The target was the ribonuclease P protein component from Eggerthellaceae.

Target sequence: MRNTIKSSTEISSIFTHGKRYNTSGMTLIVLDAQHGPSGRVAFIAGKKNGNAVWRNAAKRRMRALCADFGGSISGLDIVFLAKRRILQLPYQKLQNEGMKIMRSLRKEEAQRNEQEA

Starting nanobody, numbered sequentially along the chain: DVQLVESGGGLVQAGGSLRLSCAASGFTVGDSLMYWGRQAPGKGREWVSGILARSGRTAYASSVKGRFTISRDNAKNTLYLQMNNLKPEDTALYYCVKIVISGSSDDGEYDYEEYWGQGTQVTVSS

Structure prediction before any mutation:
């Protein structure tokens, strides 16, 4: 994953200021990119939800889902935050739910760019 | 060991003001992402305000924006919430939270952890 968020400070900003979109297995936290037009992603798992083995597996699953969604979205920073049940749910359910959110976000960004033209 | 001790709650009439304090130990407040949250009786926890590590940028829930101010004093290692123009719906147990974001970012992968205080009661009478 080449377009990843490289700073915990930037993650903290997204955590605090970003808009949350919930699914059954994860939350997408979205903030307009503040450091150029490129979009970036990050994958986060909470220590209260599982041990290191669970957290690594959850992040790998979200990385795979992100690739299925077509990766980052230009102009946006997106944090994928695992919910406790992410490894218990069918992968296709996670895929379908996340794709709906990602398509909506791509449409909104396209409309914003047209307005600025 | 991380410890968070809230104080400054109490009974106040609507329209009044209170300042909450969160005395922190085991870490430096200015180097941490810090939140205030609250929980009204019979309701879920609500995020109220946050302050970013180092930069000190702040954010507020829409229900409190313009009335509440989060701040910190790094010399005293204390987080504050100034609450003005209080309303009965602000009645809640208020608690401070430390958020730790950790991990190497080569793959953009992180962990997070929450540390909670025990809270201080704020009661706003009509």

All structures were computed, and every outcome came from comparing predicted interfaces rather than from measurement.

The first mutant combined Leu33Asp in the binder's CDR1 with Ile99Val in CDR3, and it ranked worse than the starting design. Leu33 had rested against the target's Ser12, and aspartate added a hydrogen bond there, while position 99 made no lasting contact in either form. The binder's Trp47 gained contact with target Thr16, but its Tyr35 lost a hydrogen bond to that residue, which may have outweighed the gains.

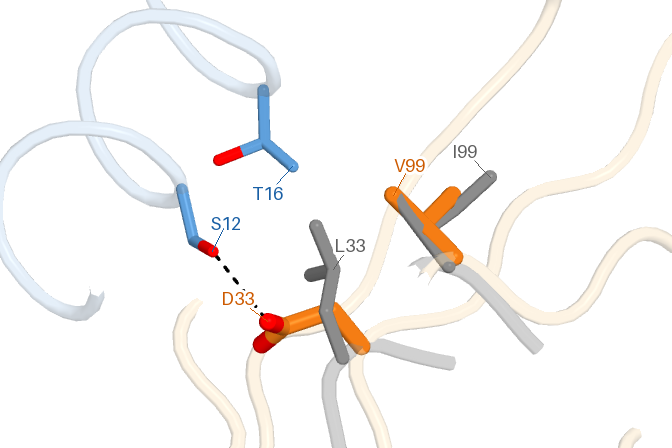
Leu33Asp and Ile99Val are shown with old side chains in gray, new ones in orange, and target Ser12 and Thr16 in blue. Only one of the repeated predictions is pictured each time, with dashes for its possible hydrogen bonds; the text goes by what most predictions agree on, which may be fewer bonds.

With Ser105Trp and Tyr110Gln in CDR3, predicted affinity fell sharply. Ser105 had hydrogen-bonded to the backbone of target Lys6. Tyr110 had bonded to the target backbone at Ile5 and Ser7 and lain against Ser8, Ile11, Ala42 and Ile44. The mutant could not be placed reliably, perhaps because glutamine could not replace a ring on that largely nonpolar patch.

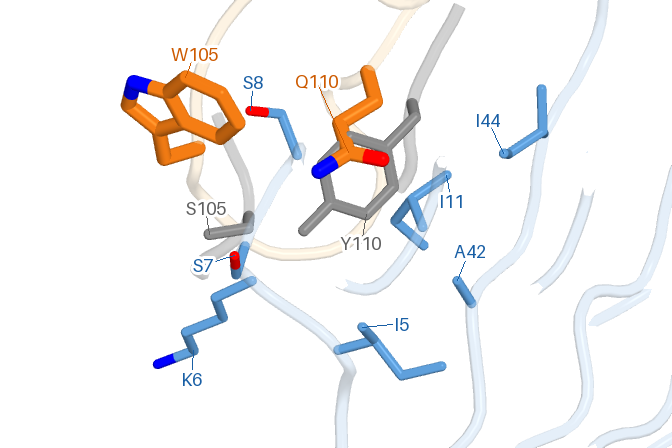
Tyr110Gln and Ser105Trp are shown with target residues including Lys6, Ile11 and Ile44.

Gly108Lys and Glu113Thr, also in CDR3, had a strongly negative predicted effect. Gly108 had formed a backbone hydrogen bond with target Phe43, and Glu113 a salt bridge with target Lys47. No dependable binding geometry emerged. Glycine allows backbone shapes that other residues resist, so the loop may have needed it in this arrangement.

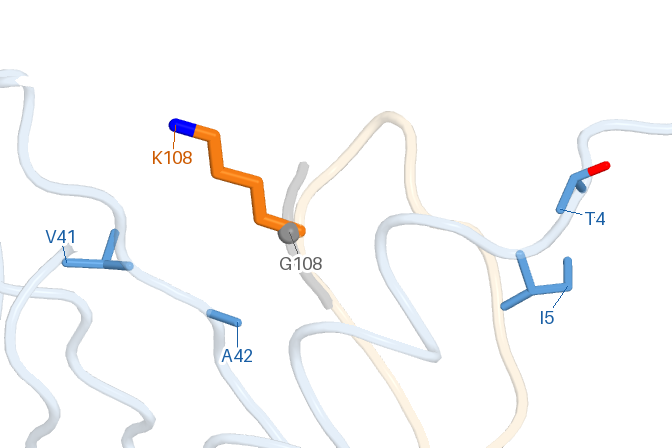
Gly108Lys is shown with target Thr4, Ile5, Val41 and Ala42.

The mutant carrying Ser102Val and Tyr110Asn was predicted to bind far worse, and its position on the target was uncertain. Ser102 in CDR3 had only grazed target Lys47, making the loss of the well-connected tyrosine the likelier cause.

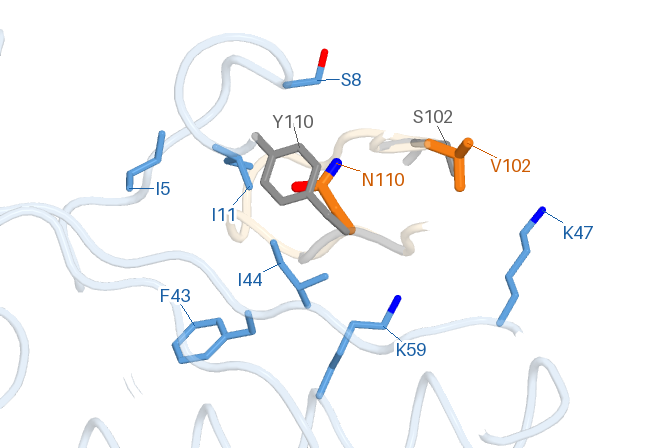
Tyr110Asn and Ser102Val appear with target residues including Ile11, Ile44 and Lys47.

Arg57Ser in CDR2, paired with Glu113Val, left predicted affinity about the same. Serine hydrogen-bonded to target His17, where arginine had simply packed, and valine still touched target Lys47 but gave up the salt bridge. That bridge therefore seemed dispensable, unless other new contacts compensated. The starting design remained the running best.

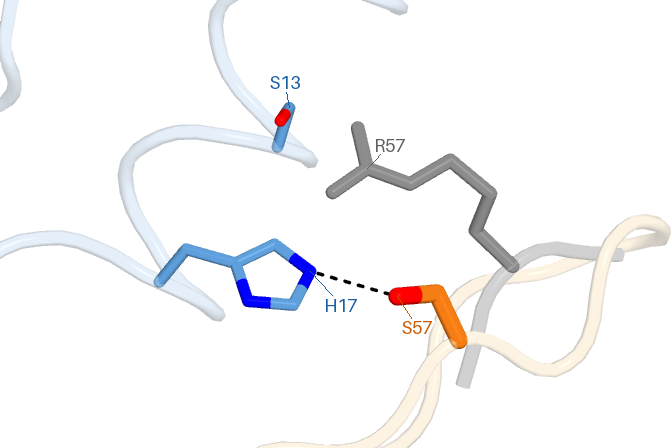
Arg57Ser is shown with target Ser13 and His17.

After Gly108Ala and Asp111Ala, the modelled interaction became much weaker, with no trustworthy placement. Asp111 in CDR3 had formed salt bridges with the target's Arg55 and Lys59. Removing its charge, restricting the backbone at 108, or both could have been responsible.

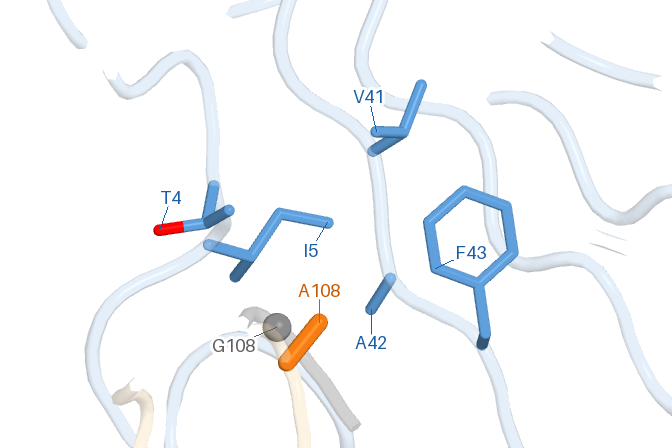
Gly108Ala appears with target Thr4, Ile5, Val41, Ala42 and Phe43.

The CDR1 changes Leu33Asn and Tyr35Ala together ranked worse. Asparagine exchanged packing on target Ser12 for a hydrogen bond, while alanine lost both the packing and the hydrogen bond that tyrosine had made with target Thr16. The new polar contact apparently did not repay those losses.

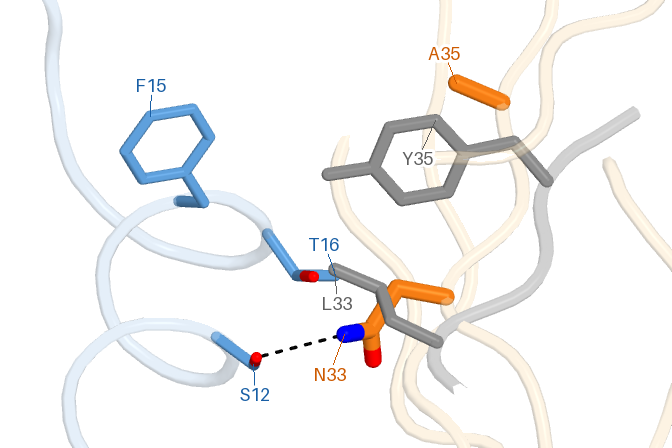
Leu33Asn and Tyr35Ala are shown with target Ser12, Phe15 and Thr16.

Tyr110Phe with Asp111Ser made predicted affinity fall steeply and left the complex poorly defined. Phenylalanine kept the ring but lacked the hydroxyl that had bonded to the target backbone, and serine lacked the charge that had paired with target Arg55 and Lys59. Their separate costs could not be told apart.

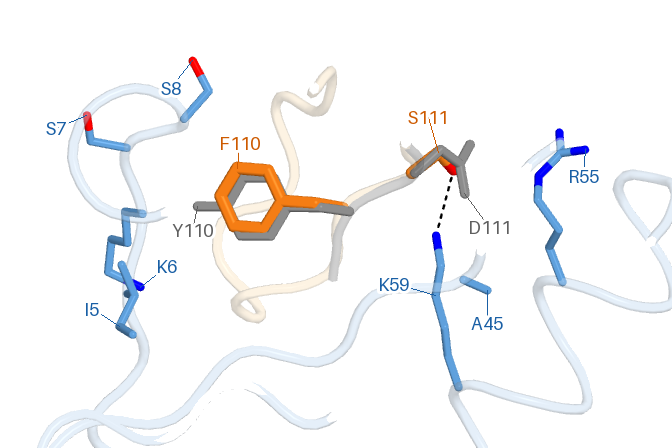
Tyr110Phe and Asp111Ser appear with target residues including Ile5, Ser7, Arg55 and Lys59.

For Ile101Val and Asp106Glu in CDR3, the predicted effect was negative. Valine retained isoleucine's contacts with target Ser8 and Ile11. Asp106 had hydrogen-bonded through its backbone to target Lys6, whereas glutamate only brushed Lys6 and Thr4. The binder's Tyr35 also lost its bond to target Thr16, suggesting that even conservative changes could disturb other loops.

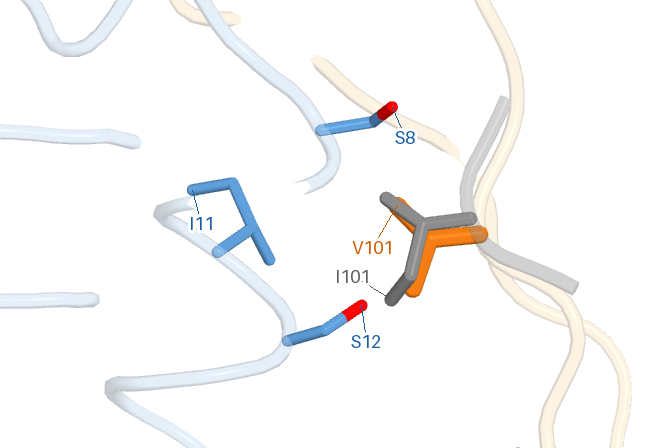
Ile101Val is shown with target Ser8, Ile11 and Ser12.

A mutant with Tyr35Trp and Arg57Asn ranked about level with the running best and was not kept. Tryptophan lay against target Phe15 instead of bonding to Thr16, and asparagine scarcely reached target His17, which arginine had contacted. The new aromatic packing may have balanced the losses.

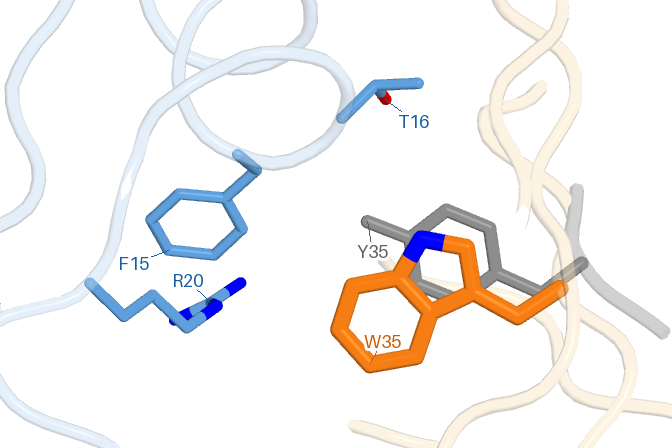
Tyr35Trp appears with target Phe15, Thr16 and Arg20.

Leu33Asp was next paired with Tyr112Pro in CDR3, and predicted affinity rose. Asp33 hydrogen-bonded to target Ser12, which leucine had only touched, and contacted Thr16. Tyr112 had covered the target's Phe15, Ile44, Ala45, Gly46 and Leu81, with backbone bonds to Ala45 and Lys47. Proline, smaller and lacking a backbone NH, kept only Phe15 and Ile44. The binder shifted: Gly108 lost its bond to target Phe43, while framework Trp47 bonded to the backbone of target Thr16 and joined Leu52 against target His17. Since Leu33Asp had earlier appeared in a worse mutant, proline may have enabled the new fit, although neither change was tested alone. This mutant became the running best.

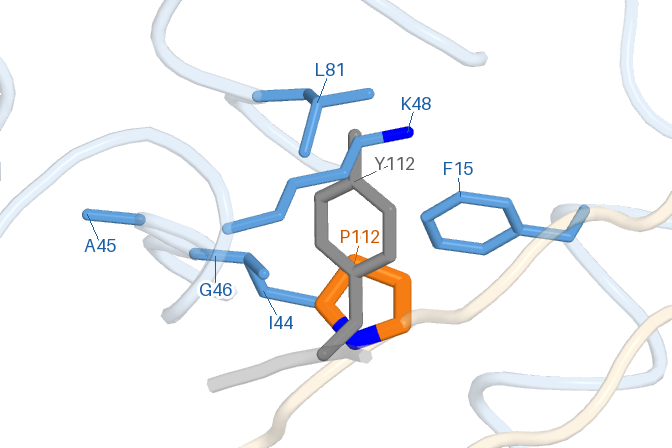
Tyr112Pro is shown with target Phe15, Ile44, Ala45, Gly46, Lys48 and Leu81.

On that background, Asp111Tyr and Pro112Phe made the modelled interaction far weaker. Tyr111 still touched target Lys47 but lost aspartate's hydrogen bond to its backbone. Phe112 kept target Phe15 and exchanged Ile44 for Leu81, and the binder's Glu109 lost its salt bridge with target Arg55. Adjacent large rings may have fitted the shifted loop poorly, while also removing a charge from a basic region.

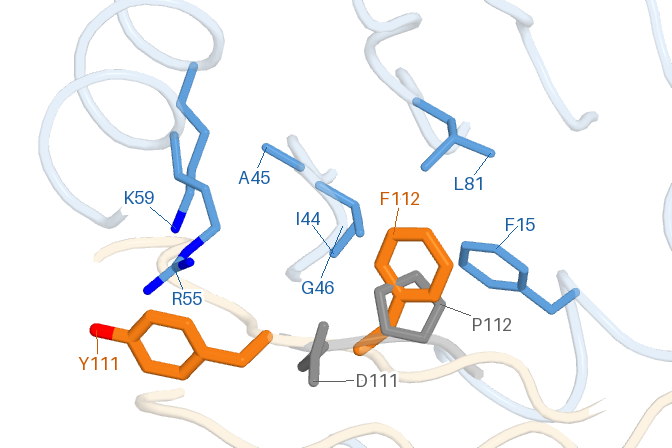
Pro112Phe and Asp111Tyr appear with target residues including Phe15, Ile44, Arg55 and Leu81.

With Leu52Ile in CDR2 and Glu114Thr in CDR3, the nanobody was predicted to bind worse. Isoleucine preserved leucine's contacts with target Ser13, Thr16 and His17. Threonine lost the salt bridge that Glu114 now made with target Arg20 and merely skimmed Lys48, a plausible source of the decline. The binder's Tyr110 also lost its bond to target Ile5.

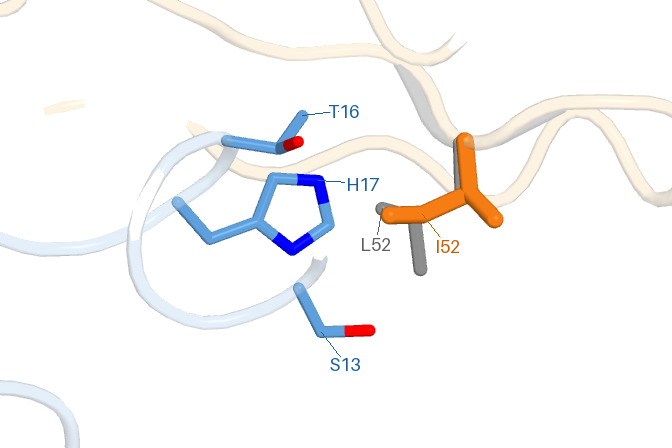
Leu52Ile is shown with target Ser13, Thr16 and His17.

Asp33His and Gly50Leu together ranked far worse and gave no reliable pose. Asp33 had bonded to target Ser12, and the backbone of Gly50 in CDR2 to target His17. Larger side chains may have crowded this closely approached target helix.

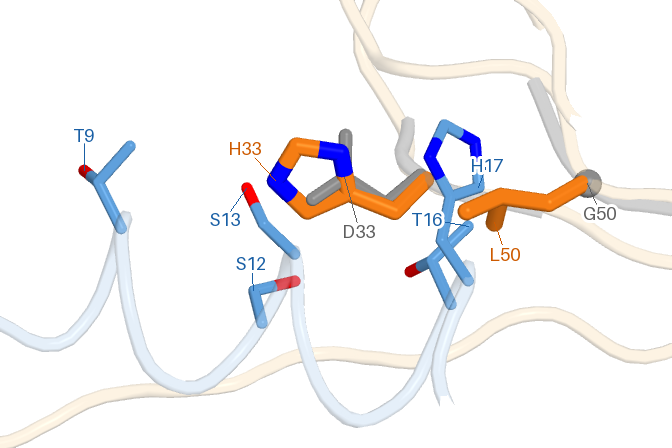
Asp33His and Gly50Leu are laid onto the earlier design's pose, with target Thr9, Ser12, Ser13, Thr16 and His17.

Ala59Asn in CDR2 and Glu109Asp in CDR3 had a positive predicted effect. Asparagine kept alanine's contact with target His17 and added a hydrogen bond to its backbone. Aspartate preserved the salt bridges to target Arg55 and Lys59 with a shorter side chain, and the backbone of binder Tyr110 gained a bond to that arginine. Either change could have tightened the fit, and both entered the running best.

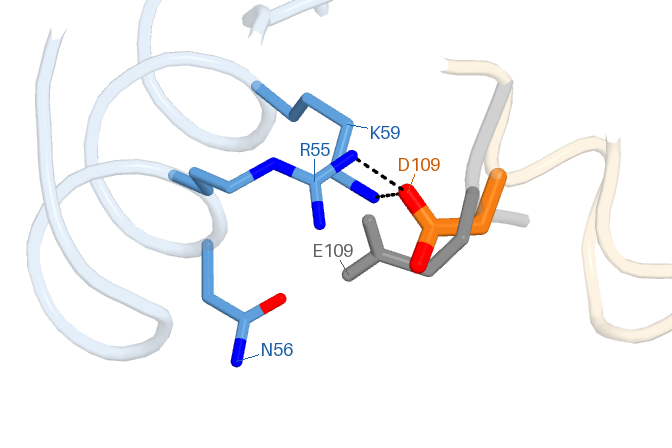
Glu109Asp appears with target Arg55, Asn56 and Lys59.

Ser104Asp and Gly108Asn in CDR3 left the modelled interaction essentially unchanged and were not adopted. Neither residue at 104 held a target contact. Gly108 by now only brushed target Phe43, and Asn108 bonded through its backbone to target Lys59. Any need for glycine here had apparently eased after the shift.

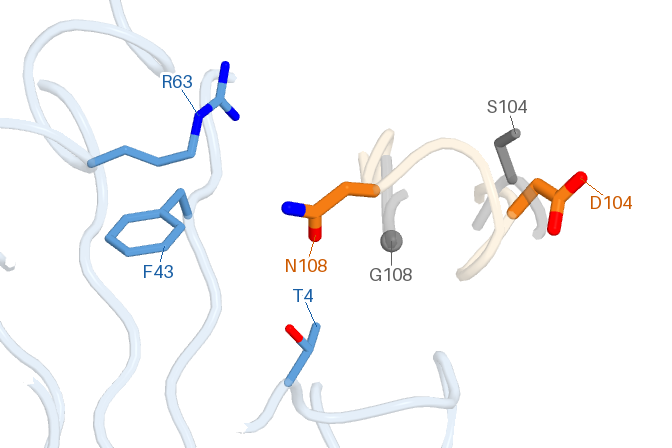
Gly108Asn and Ser104Asp are shown with target Thr4, Phe43 and Arg63.

The mutant combining Ile99Val and Ser104Asp was predicted to bind better and became the running best. Ile99 had come to touch target Phe15, and valine contacted Ser12 as well, while the binder's Tyr35 settled against target Thr16 and Arg20. Position 104 again made no lasting contact, although added negative charge might have suited the basic target. Both changes had appeared earlier in mutants that brought no gain, so their value probably depended on context.

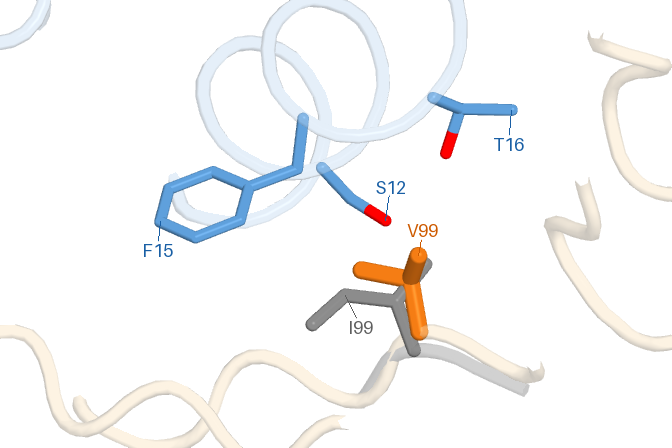
Ile99Val appears with target Ser12, Phe15 and Thr16.

The best design overall carried Leu33Asp, Ala59Asn, Ile99Val, Ser104Asp, Glu109Asp and Tyr112Pro, and it was predicted to bind far better than the starting nanobody.

Final sequence: DVQLVESGGGLVQAGGSLRLSCAASGFTVGDSDMYWGRQAPGKGREWVSGILARSGRTNYASSVKGRFTISRDNAKNTLYLQMNNLKPEDTALYYCVKVVISGDSDDGDYDPEEYWGQGTQVTVSS

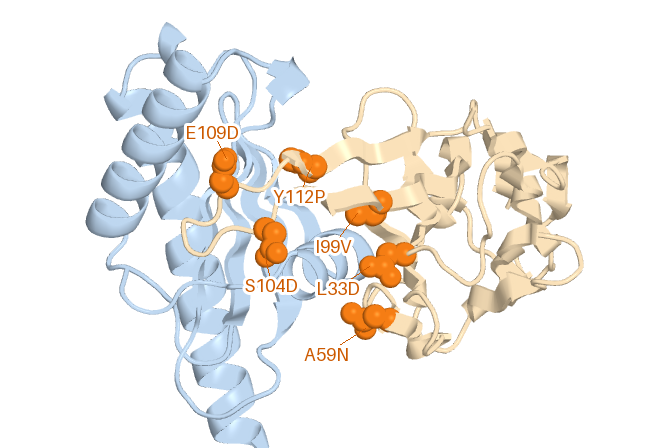
The whole final complex is shown with the target in pale blue, the binder in pale orange, and side chains that differ from the start as orange spheres.

The predictions favored a binder anchored by CDR3, with Tyr110 laying its ring against target Ile11 and Ile44 and bonding to the target backbone from Ile5 to Ser7. Compact nonpolar side chains at binder positions 99, 101 and 112 suited the patch around target Phe15. Acidic residues suited the basic surroundings: the binder's Asp109 paired with target Arg55 and Lys59, its Glu114 paired with target Arg20, and its Asp111 bonded to the backbone of target Lys47. Along the target helix from Ser12 to His17, the favored binder offered short hydrogen-bonding side chains at 33 and 59, with packing from Tyr35, Trp47 and Leu52.

Because changes came in pairs, the warnings applied to combinations. The predictions disfavored every mutant that replaced binder Tyr110 or Asp111, as well as those that removed the ring at 35, removed the charge at 114, enlarged 33 and 50 together, or replaced Gly108 while its backbone still paired with the target.